# Side-chain swaps in an antibody against mouse cadherin-3

The target is a cadherin domain of mouse cadherin-3, a cell adhesion protein.

Target sequence: VPPSKVIEAQEGISIGELVCIYTAQDPDKEDQKISYTISRDPANWLAVDPDSGQITAAGILDREDEQFVKNNVYEVMVLATDSGNPPTTGTGTLLLTLTDINDHGP

The binder is an antibody Fv with a heavy chain (HC) and a light chain (LC), each numbered sequentially rather than by an antibody scheme.

Starting design: VH: QVQLQESGPGLVKPSQTLSLTCSFSGFSLSSNLFAVGWIRQPSGKGLEWLAHIYNNGGTAYNPSLKSRLTISKDTSKNQVSLKITSVTAADTAVYFCAHSRLPSRRFYYWGQGTLVTVSS VL: DIQMTQSTSSLSASVGDRVTITCRASQSIDKLLNWYQQKPGKAVKLLIYYASRLQSGVPSRFSGSGSGTDYTLTISSLQQEDFATYFCQQSLLLPTTFGQGTKLEIK

Predicted structure:
Amino acid sequence: VPPSKVIEAQEGISIGELVCIYTAQDPDKEDQKISYTISRDPANWLAVDPDSGQITAAGILDREDEQFVKNNVYEVMVLATDSGNPPTTGTGTLLLTLTDINDHGP
Amino acid sequence: QVQLQESGPGLVKPSQTLSLTCSFSGFSLSSNLFAVGWIRQPSGKGLEWLAHIYNNGGTAYNPSLKSRLTISKDTSKNQVSLKITSVTAADTAVYFCAHSRLPSRRFYYWGQGTLVTVSS
Amino acid sequence: DIQMTQSTSSLSASVGDRVTITCRASQSIDKLLNWYQQKPGKAVKLLIYYASRLQSGVPSRFSGSGSGTDYTLTISSLQQEDFATYFCQQSLLLPTTFGQGTKLEIK
Repeated sequence: VPPSKVIEAQEGISIGELVCIYTAQDPDKEDQKISYTISRDPANWLAVDPDSGQITAAGILDREDEQFVKNNVYEVMVLATDSGNPPTTGTGTLLLTLTDINDHGP
Repeated sequence: QVQLQESGPGLVKPSQTLSLTCSFSGFSLSSNLFAVGWIRQPSGKGLEWLAHIYNNGGTAYNPSLKSRLTISKDTSKNQVSLKITSVTAADTAVYFCAHSRLPSRRFYYWGQGTLVTVSS
Repeated sequence: DIQMTQSTSSLSASVGDRVTITCRASQSIDKLLNWYQQKPGKAVKLLIYYASRLQSGVPSRFSGSGSGTDYTLTISSLQQEDFATYFCQQSLLLPTTFGQGTKLEIK
């Protein structure tokens, strides 16, 4: 079962910037290939690299968009498919806590 | 098959604006998954990424040059343009455009490159 | 910015040799590392992506490996057409950056 993850993402980051790397890789099975797709991204704000699990902004993340964001959280679902025979697909949840563009500091 | 071709002025005088165009086929900037990037290579030197434009209009620039760069697209013509203002001899290079995709930032297909010389 | 270092700028080899080219990142890049081949007068060609995956149409004598900060490109039996300059590129963070290149020359 792929893990659920909670991460912070700055609202208004540029399209193409890294949001996170999502991995369902078992560290004890380093030669196992995992393929990733996004199954739920209702605002179409994200893109995932199917090979690496790299997730980047594909739209402008807006914490004030109440249609998609509740309590500053944007929920995304990622499918992870292993290279087994037969392949096994699991769903992981990614919760993005959206922060103000100037919230981070030293 | 994906193909890209750069065109540019060849020679530009210092302080002027360098304008480059990338014409491409085999993919469309009206589709949600891909981008065109610009990379340059001064003679005998390495590759330097300049900018990306994505199919949804988003842009990313190398911060070292950001104040001088503008990337834009004309989706109907399958063209991407790059402008570099206030050029100096340091901007002399071969300029490449290349196809990339969200989110990988890999340059899957490259043009042949066009030489731009900045000289009085 | 992530700096990419190819410690060898030029390498001499003969047809049939096994050749290894190295690339080091200034921080871990989680296998988000690509290899390119550049020949004069020709379009740059993607060889390897995600550290070890072979791009379509690239001969199987090319392979890549590595993790963290240290990556290698290997050509198992060098052919005449393989004499070129090879660049690595990290694709984890913007600005995406390249190594300075390793020129592979005929001995």

The target site combines strand residues (Ile21, Ala47 to Asp49, Gln54, Thr56, Ala57) with loop residues (Ile15 to Leu18, Lys33, Asp51, Ser52, Ala58).

All structures and binding effects here are computed predictions, not experimental measurements. Each trial makes one swap in the reference, the best design so far, and is judged against it.

## The heavy-chain loops

Trial 1. HC Arg106 forms salt bridges with target Asp49 and Asp51. What does HC p.Arg106Tyr do?

Prediction: The variant ranks lower, and the model cannot place it reliably. Tyrosine has no positive charge to pair with the aspartates, which probably explains the loss.

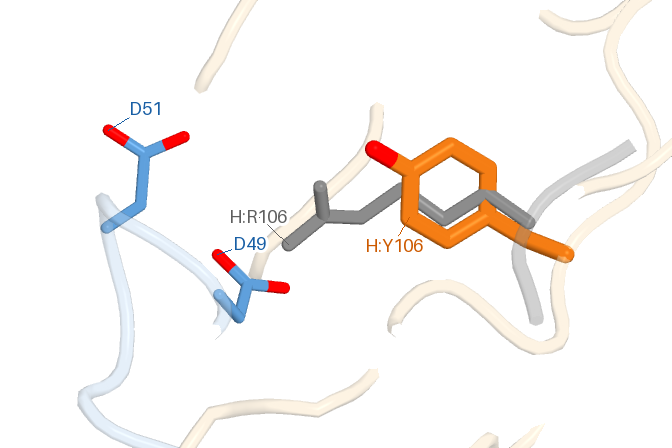
HC p.Arg106Tyr, with the old side chain in gray, the new one in orange and target Asp49 and Asp51 in blue. The close-ups each come from a single predicted structure, whose polar contacts are dashed; the discussion ignores those that don't recur across predictions.

Trial 2. HC Gly58 only grazes target Ile15. How does HC p.Gly58Gln fare?

Prediction: It comes out far behind, with no dependable binding geometry. CDR-H2 may need glycine's small size or backbone freedom here.

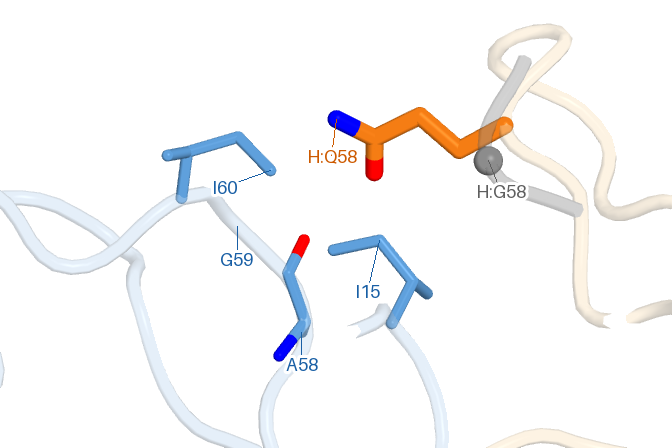
HC p.Gly58Gln with target Ile15, Ala58, Gly59 and Ile60.

Trial 3. HC Arg105 hydrogen-bonds to the backbone of target Gly16. What follows from HC p.Arg105Gln?

Prediction: The swap is expected to help, and the variant becomes the reference. Glutamine keeps the hydrogen bond. HC Leu102 gains contact with target Ile15, and LC Leu94 with target Gly16, which HC Tyr54 stops touching. A shorter, neutral donor may let the neighboring loops settle more favorably.

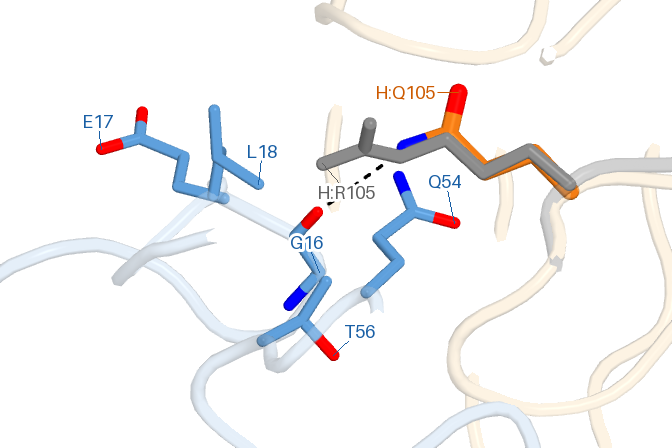
HC p.Arg105Gln with target Gly16, Glu17, Leu18, Gln54 and Thr56.

Trial 4. HC Gly57 has no lasting contact with the target. Does HC p.Gly57Asp matter?

Prediction: It ranks higher and is carried forward alongside HC Gln105. Aspartate makes no lasting contact either, so the contacts do not explain the gain.

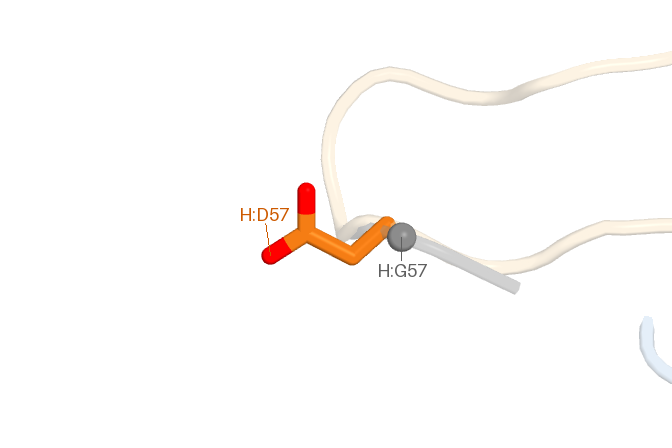
HC p.Gly57Asp, with no target residue near enough to draw.

Trial 5. HC Arg106 still pairs with target Asp49 and Asp51. What about HC p.Arg106Leu?

Prediction: By the model, this variant is far less likely to bind, and its placement is uncertain. Leucine, like tyrosine, cannot form salt bridges, which suggests that this acidic patch needs a positive partner.

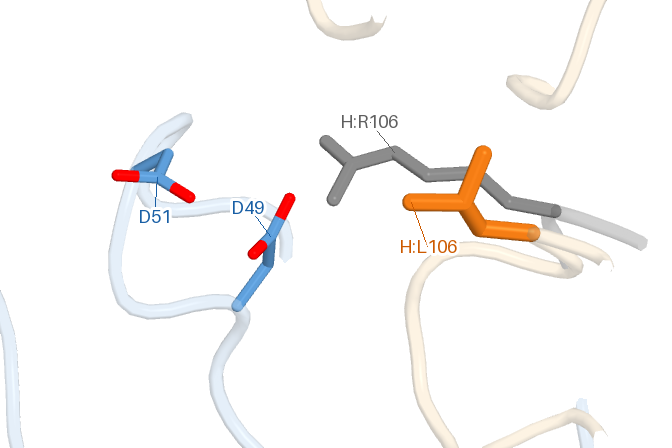
HC p.Arg106Leu with target Asp49 and Asp51.

## The light-chain loops

Trial 6. LC Tyr50 rests against target Asp51 and Ser52. What is the effect of LC p.Tyr50Arg?

Prediction: The swap is predicted to destabilize the complex greatly. Arginine touches target Ser52 and hydrogen-bonds to the Asp51 backbone without forming a salt bridge, while LC Leu92 loses target Ile21. The broad tyrosine ring probably fits this loop better than a flexible, charged chain.

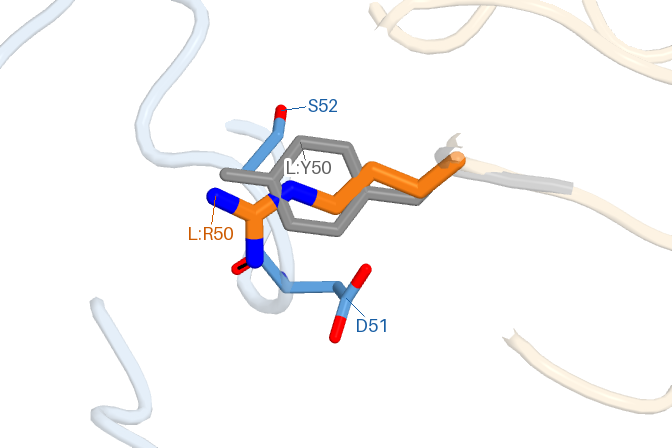
LC p.Tyr50Arg with target Asp51 and Ser52.

Trial 7. LC Ser91 hydrogen-bonds through its backbone to target Gln54. How does LC p.Ser91Tyr compare?

Prediction: It ranks lower. The backbone bond survives, so the contacts give no clear reason. The ring adds bulk without gaining a partner and may be hard to accommodate.

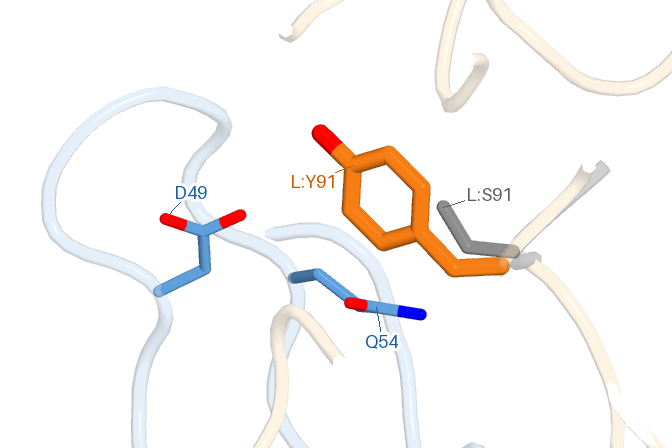
LC p.Ser91Tyr with target Asp49 and Gln54.

Trial 8. LC Asp30 lies against target Ile21. What happens with LC p.Asp30Ser?

Prediction: The two designs come out about level, and the reference stays. Serine only brushes target Ile21, suggesting that neither this contact nor the negative charge contributes much.

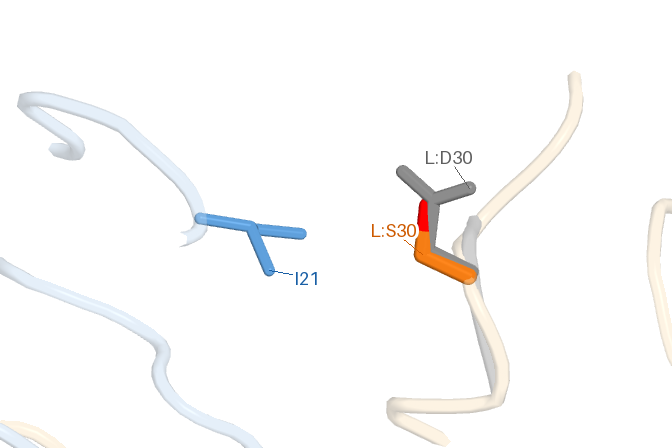
LC p.Asp30Ser with target Ile21.

Trial 9. LC Leu32 leans on target Gln54. Where does LC p.Leu32Lys rank?

Prediction: It ranks far lower, and the model finds no convincing arrangement for the complex. One possible cause is the cost of burying lysine's charge against an uncharged part of the target.

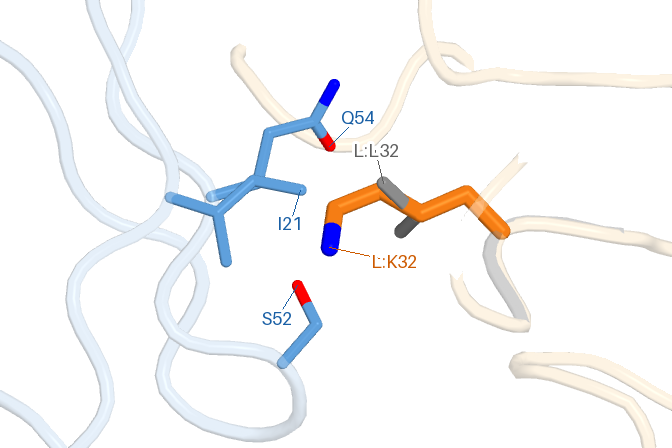
LC p.Leu32Lys, laid onto the earlier design's pose, with target Ile21, Ser52 and Gln54.

## Around the target's Gly16 loop

Trial 10. HC Leu102 sits against target Ile15 and Ala58. What does HC p.Leu102His change?

Prediction: The swap is expected to hurt. On the target, histidine keeps Ala58, adds Ala47 and hydrogen-bonds to Thr56 and the Ala57 backbone, but loses Ile15. LC Leu92 also loses target Ile21. The new polar bonds apparently do not repay the lost hydrophobic packing.

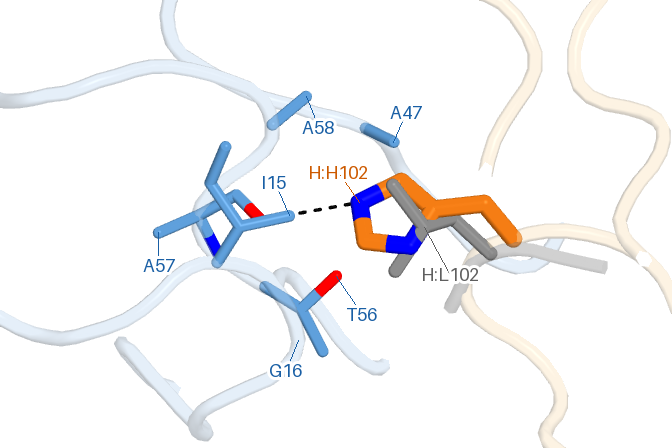
HC p.Leu102His with target Ile15, Gly16, Ala47, Thr56, Ala57 and Ala58.

Trial 11. LC Leu94 touches target Gly16. How does LC p.Leu94His do?

Prediction: It comes out behind, although histidine touches target Gly16 and Glu17 and hydrogen-bonds to the Gly16 backbone. The contacts do not account for this; stripping water from the polar ring may cost more than the bond returns.

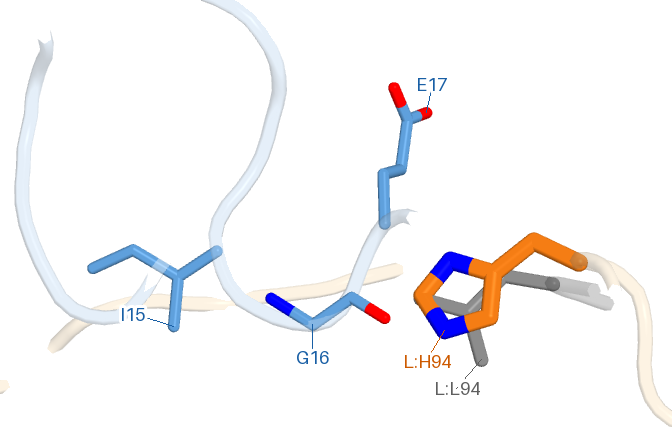
LC p.Leu94His with target Ile15, Gly16 and Glu17.

Trial 12. HC Gln105 hydrogen-bonds to the backbone of target Gly16. What comes of HC p.Gln105Leu?

Prediction: The variant falls far behind the reference. Leucine's side chain cannot make that bond and finds no persistent contact. Arginine and glutamine both make it, so a hydrogen-bond donor seems important here.

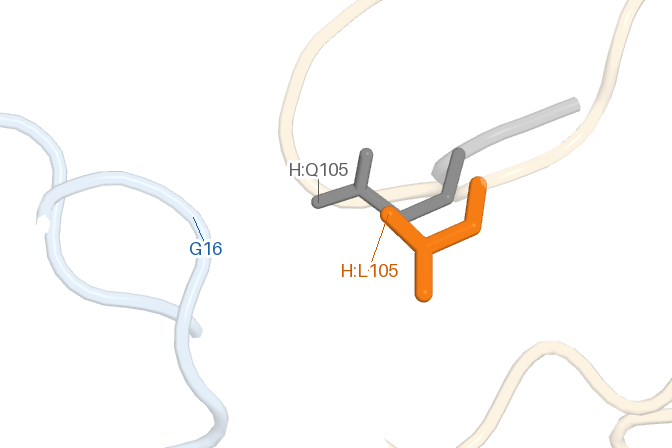
HC p.Gln105Leu with target Gly16.

## CDR-L2 and CDR-H2

Trial 13. LC Tyr50 covers target Asp51 and Ser52. What does the model make of LC p.Tyr50His?

Prediction: It ranks the variant lower. Histidine keeps target Ser52 but loses Asp51. Taken with the larger loss for arginine, this suggests that a ring suits the position and that tyrosine's greater reach matters.

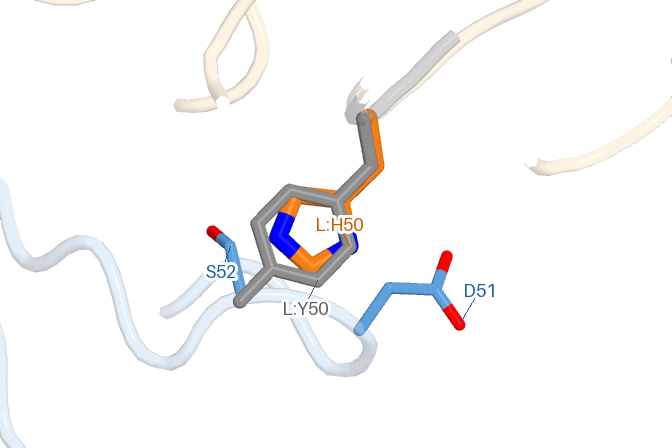
LC p.Tyr50His with target Asp51 and Ser52.

Trial 14. HC Gly58 makes only glancing contact with target Ile15. What results from HC p.Gly58Glu?

Prediction: The swap is predicted to destabilize the complex, even though glutamate settles against target Ile15. As with glutamine, a long side chain may disturb a loop shape that glycine allows.

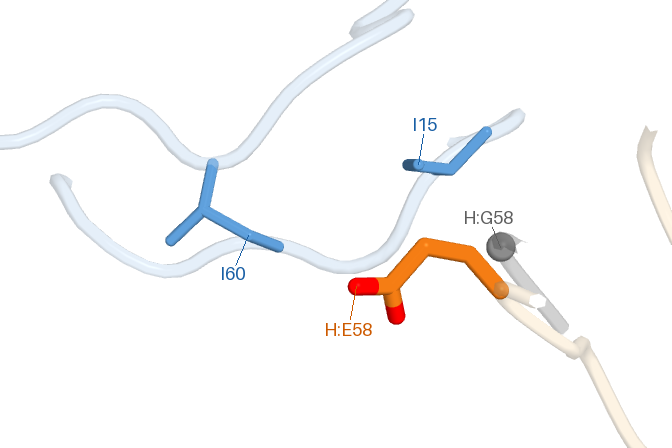
HC p.Gly58Glu with target Ile15 and Ile60.

## CDR-H3, CDR-L3 and CDR-H1

Trial 15. HC Pro103 nestles against target Ala47, Val48, Asp49 and Thr56. How does HC p.Pro103Tyr fare?

Prediction: The model finds it less likely to bind. Tyrosine trades target Thr56 for Pro50, and other contacts shift. HC Tyr54 regains target Gly16, HC Leu102 touches target Ala47 and hydrogen-bonds through its backbone to target Thr56, and LC Leu92 loses target Ile21. Compact, rigid proline probably seats CDR-H3 better on these strands.

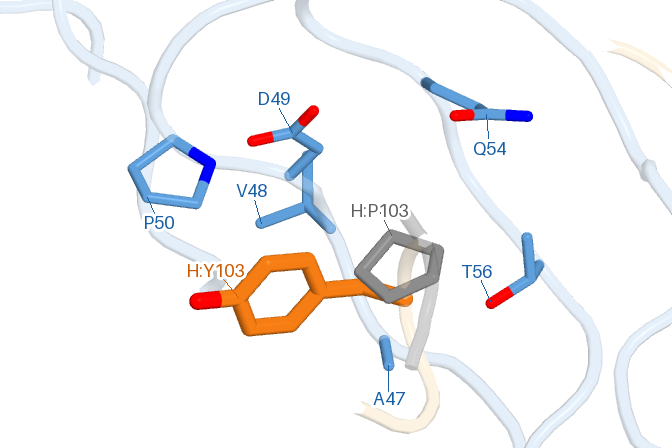
HC p.Pro103Tyr with target Ala47, Val48, Asp49, Pro50, Gln54 and Thr56.

Trial 16. LC Leu93 meets target Leu18. What is the effect of LC p.Leu93Tyr?

Prediction: It is expected to hurt. Tyrosine still meets target Leu18, and HC Pro103 gains contact with target Gln54, so no lost contact explains the result. Leucine may simply match its aliphatic partner better.

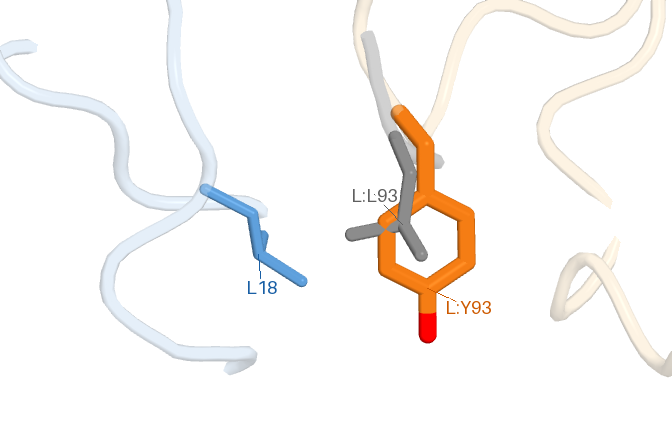
LC p.Leu93Tyr with target Leu18.

Trial 17. HC Phe34 makes no consistent contact with the target. What does HC p.Phe34Met do?

Prediction: It comes out ahead and becomes the reference. Methionine has no consistent target contact either, but the framework residue LC Tyr49 now touches target Asp51. The benefit is probably indirect, perhaps from a change in packing within the antibody.

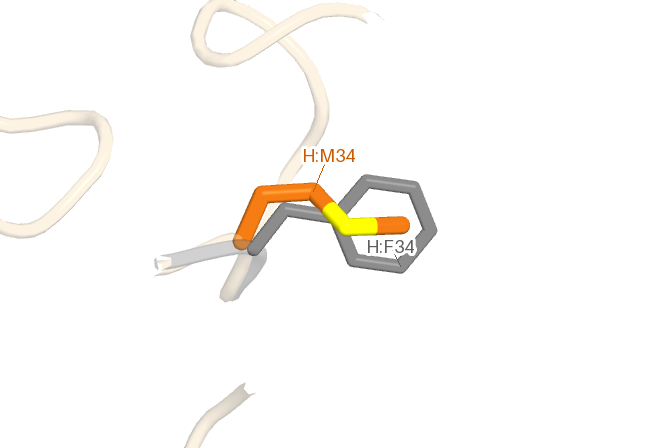
HC p.Phe34Met, with no target residue close enough to show.

## The whole interface

The best design carries HC p.Phe34Met, p.Gly57Asp and p.Arg105Gln, with the LC unchanged. It ranks far higher than the start, and its interface is predicted with moderate confidence.

Final design: VH: QVQLQESGPGLVKPSQTLSLTCSFSGFSLSSNLMAVGWIRQPSGKGLEWLAHIYNNDGTAYNPSLKSRLTISKDTSKNQVSLKITSVTAADTAVYFCAHSRLPSQRFYYWGQGTLVTVSS VL: DIQMTQSTSSLSASVGDRVTITCRASQSIDKLLNWYQQKPGKAVKLLIYYASRLQSGVPSRFSGSGSGTDYTLTISSLQQEDFATYFCQQSLLLPTTFGQGTKLEIK

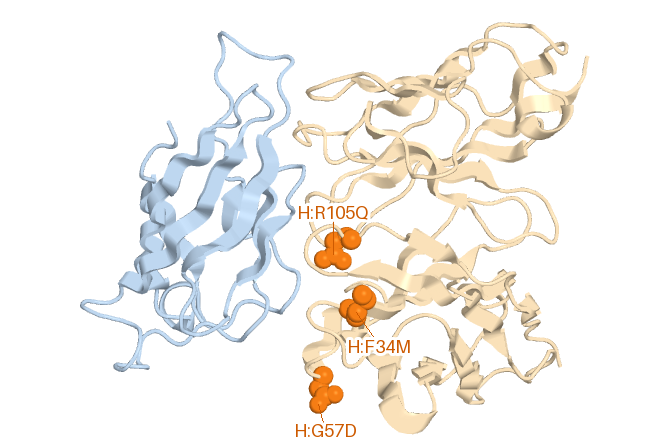
The final complex, with the target in pale blue, the binder in pale orange and the side chains that differ from the start as orange spheres.

What does this target want from a binder? The predictions favor a positive charge at HC position 106, where arginine pairs with target Asp49 and Asp51, and a hydrogen-bond donor at HC position 105 for the target's Gly16 backbone, with glutamine ahead of arginine. Around these they favor nonpolar packing from HC Leu102 and Pro103 and from LC Leu32, Leu93 and Leu94, plus the ring of LC Tyr50 against target Asp51 and Ser52.

Small residues are preferred at HC position 58 and LC position 91, while LC position 30 accepts aspartate or serine. HC Met34 and Asp57 are favored despite lacking direct, lasting contacts.

The predictions argue against removing the charge at HC position 106 or the donor at HC position 105, putting a positive charge at LC position 32 or 50, and replacing the tested leucines or proline with aromatic rings. An added hydrogen bond is no sure gain on this surface when it comes at the expense of a side chain that already fits.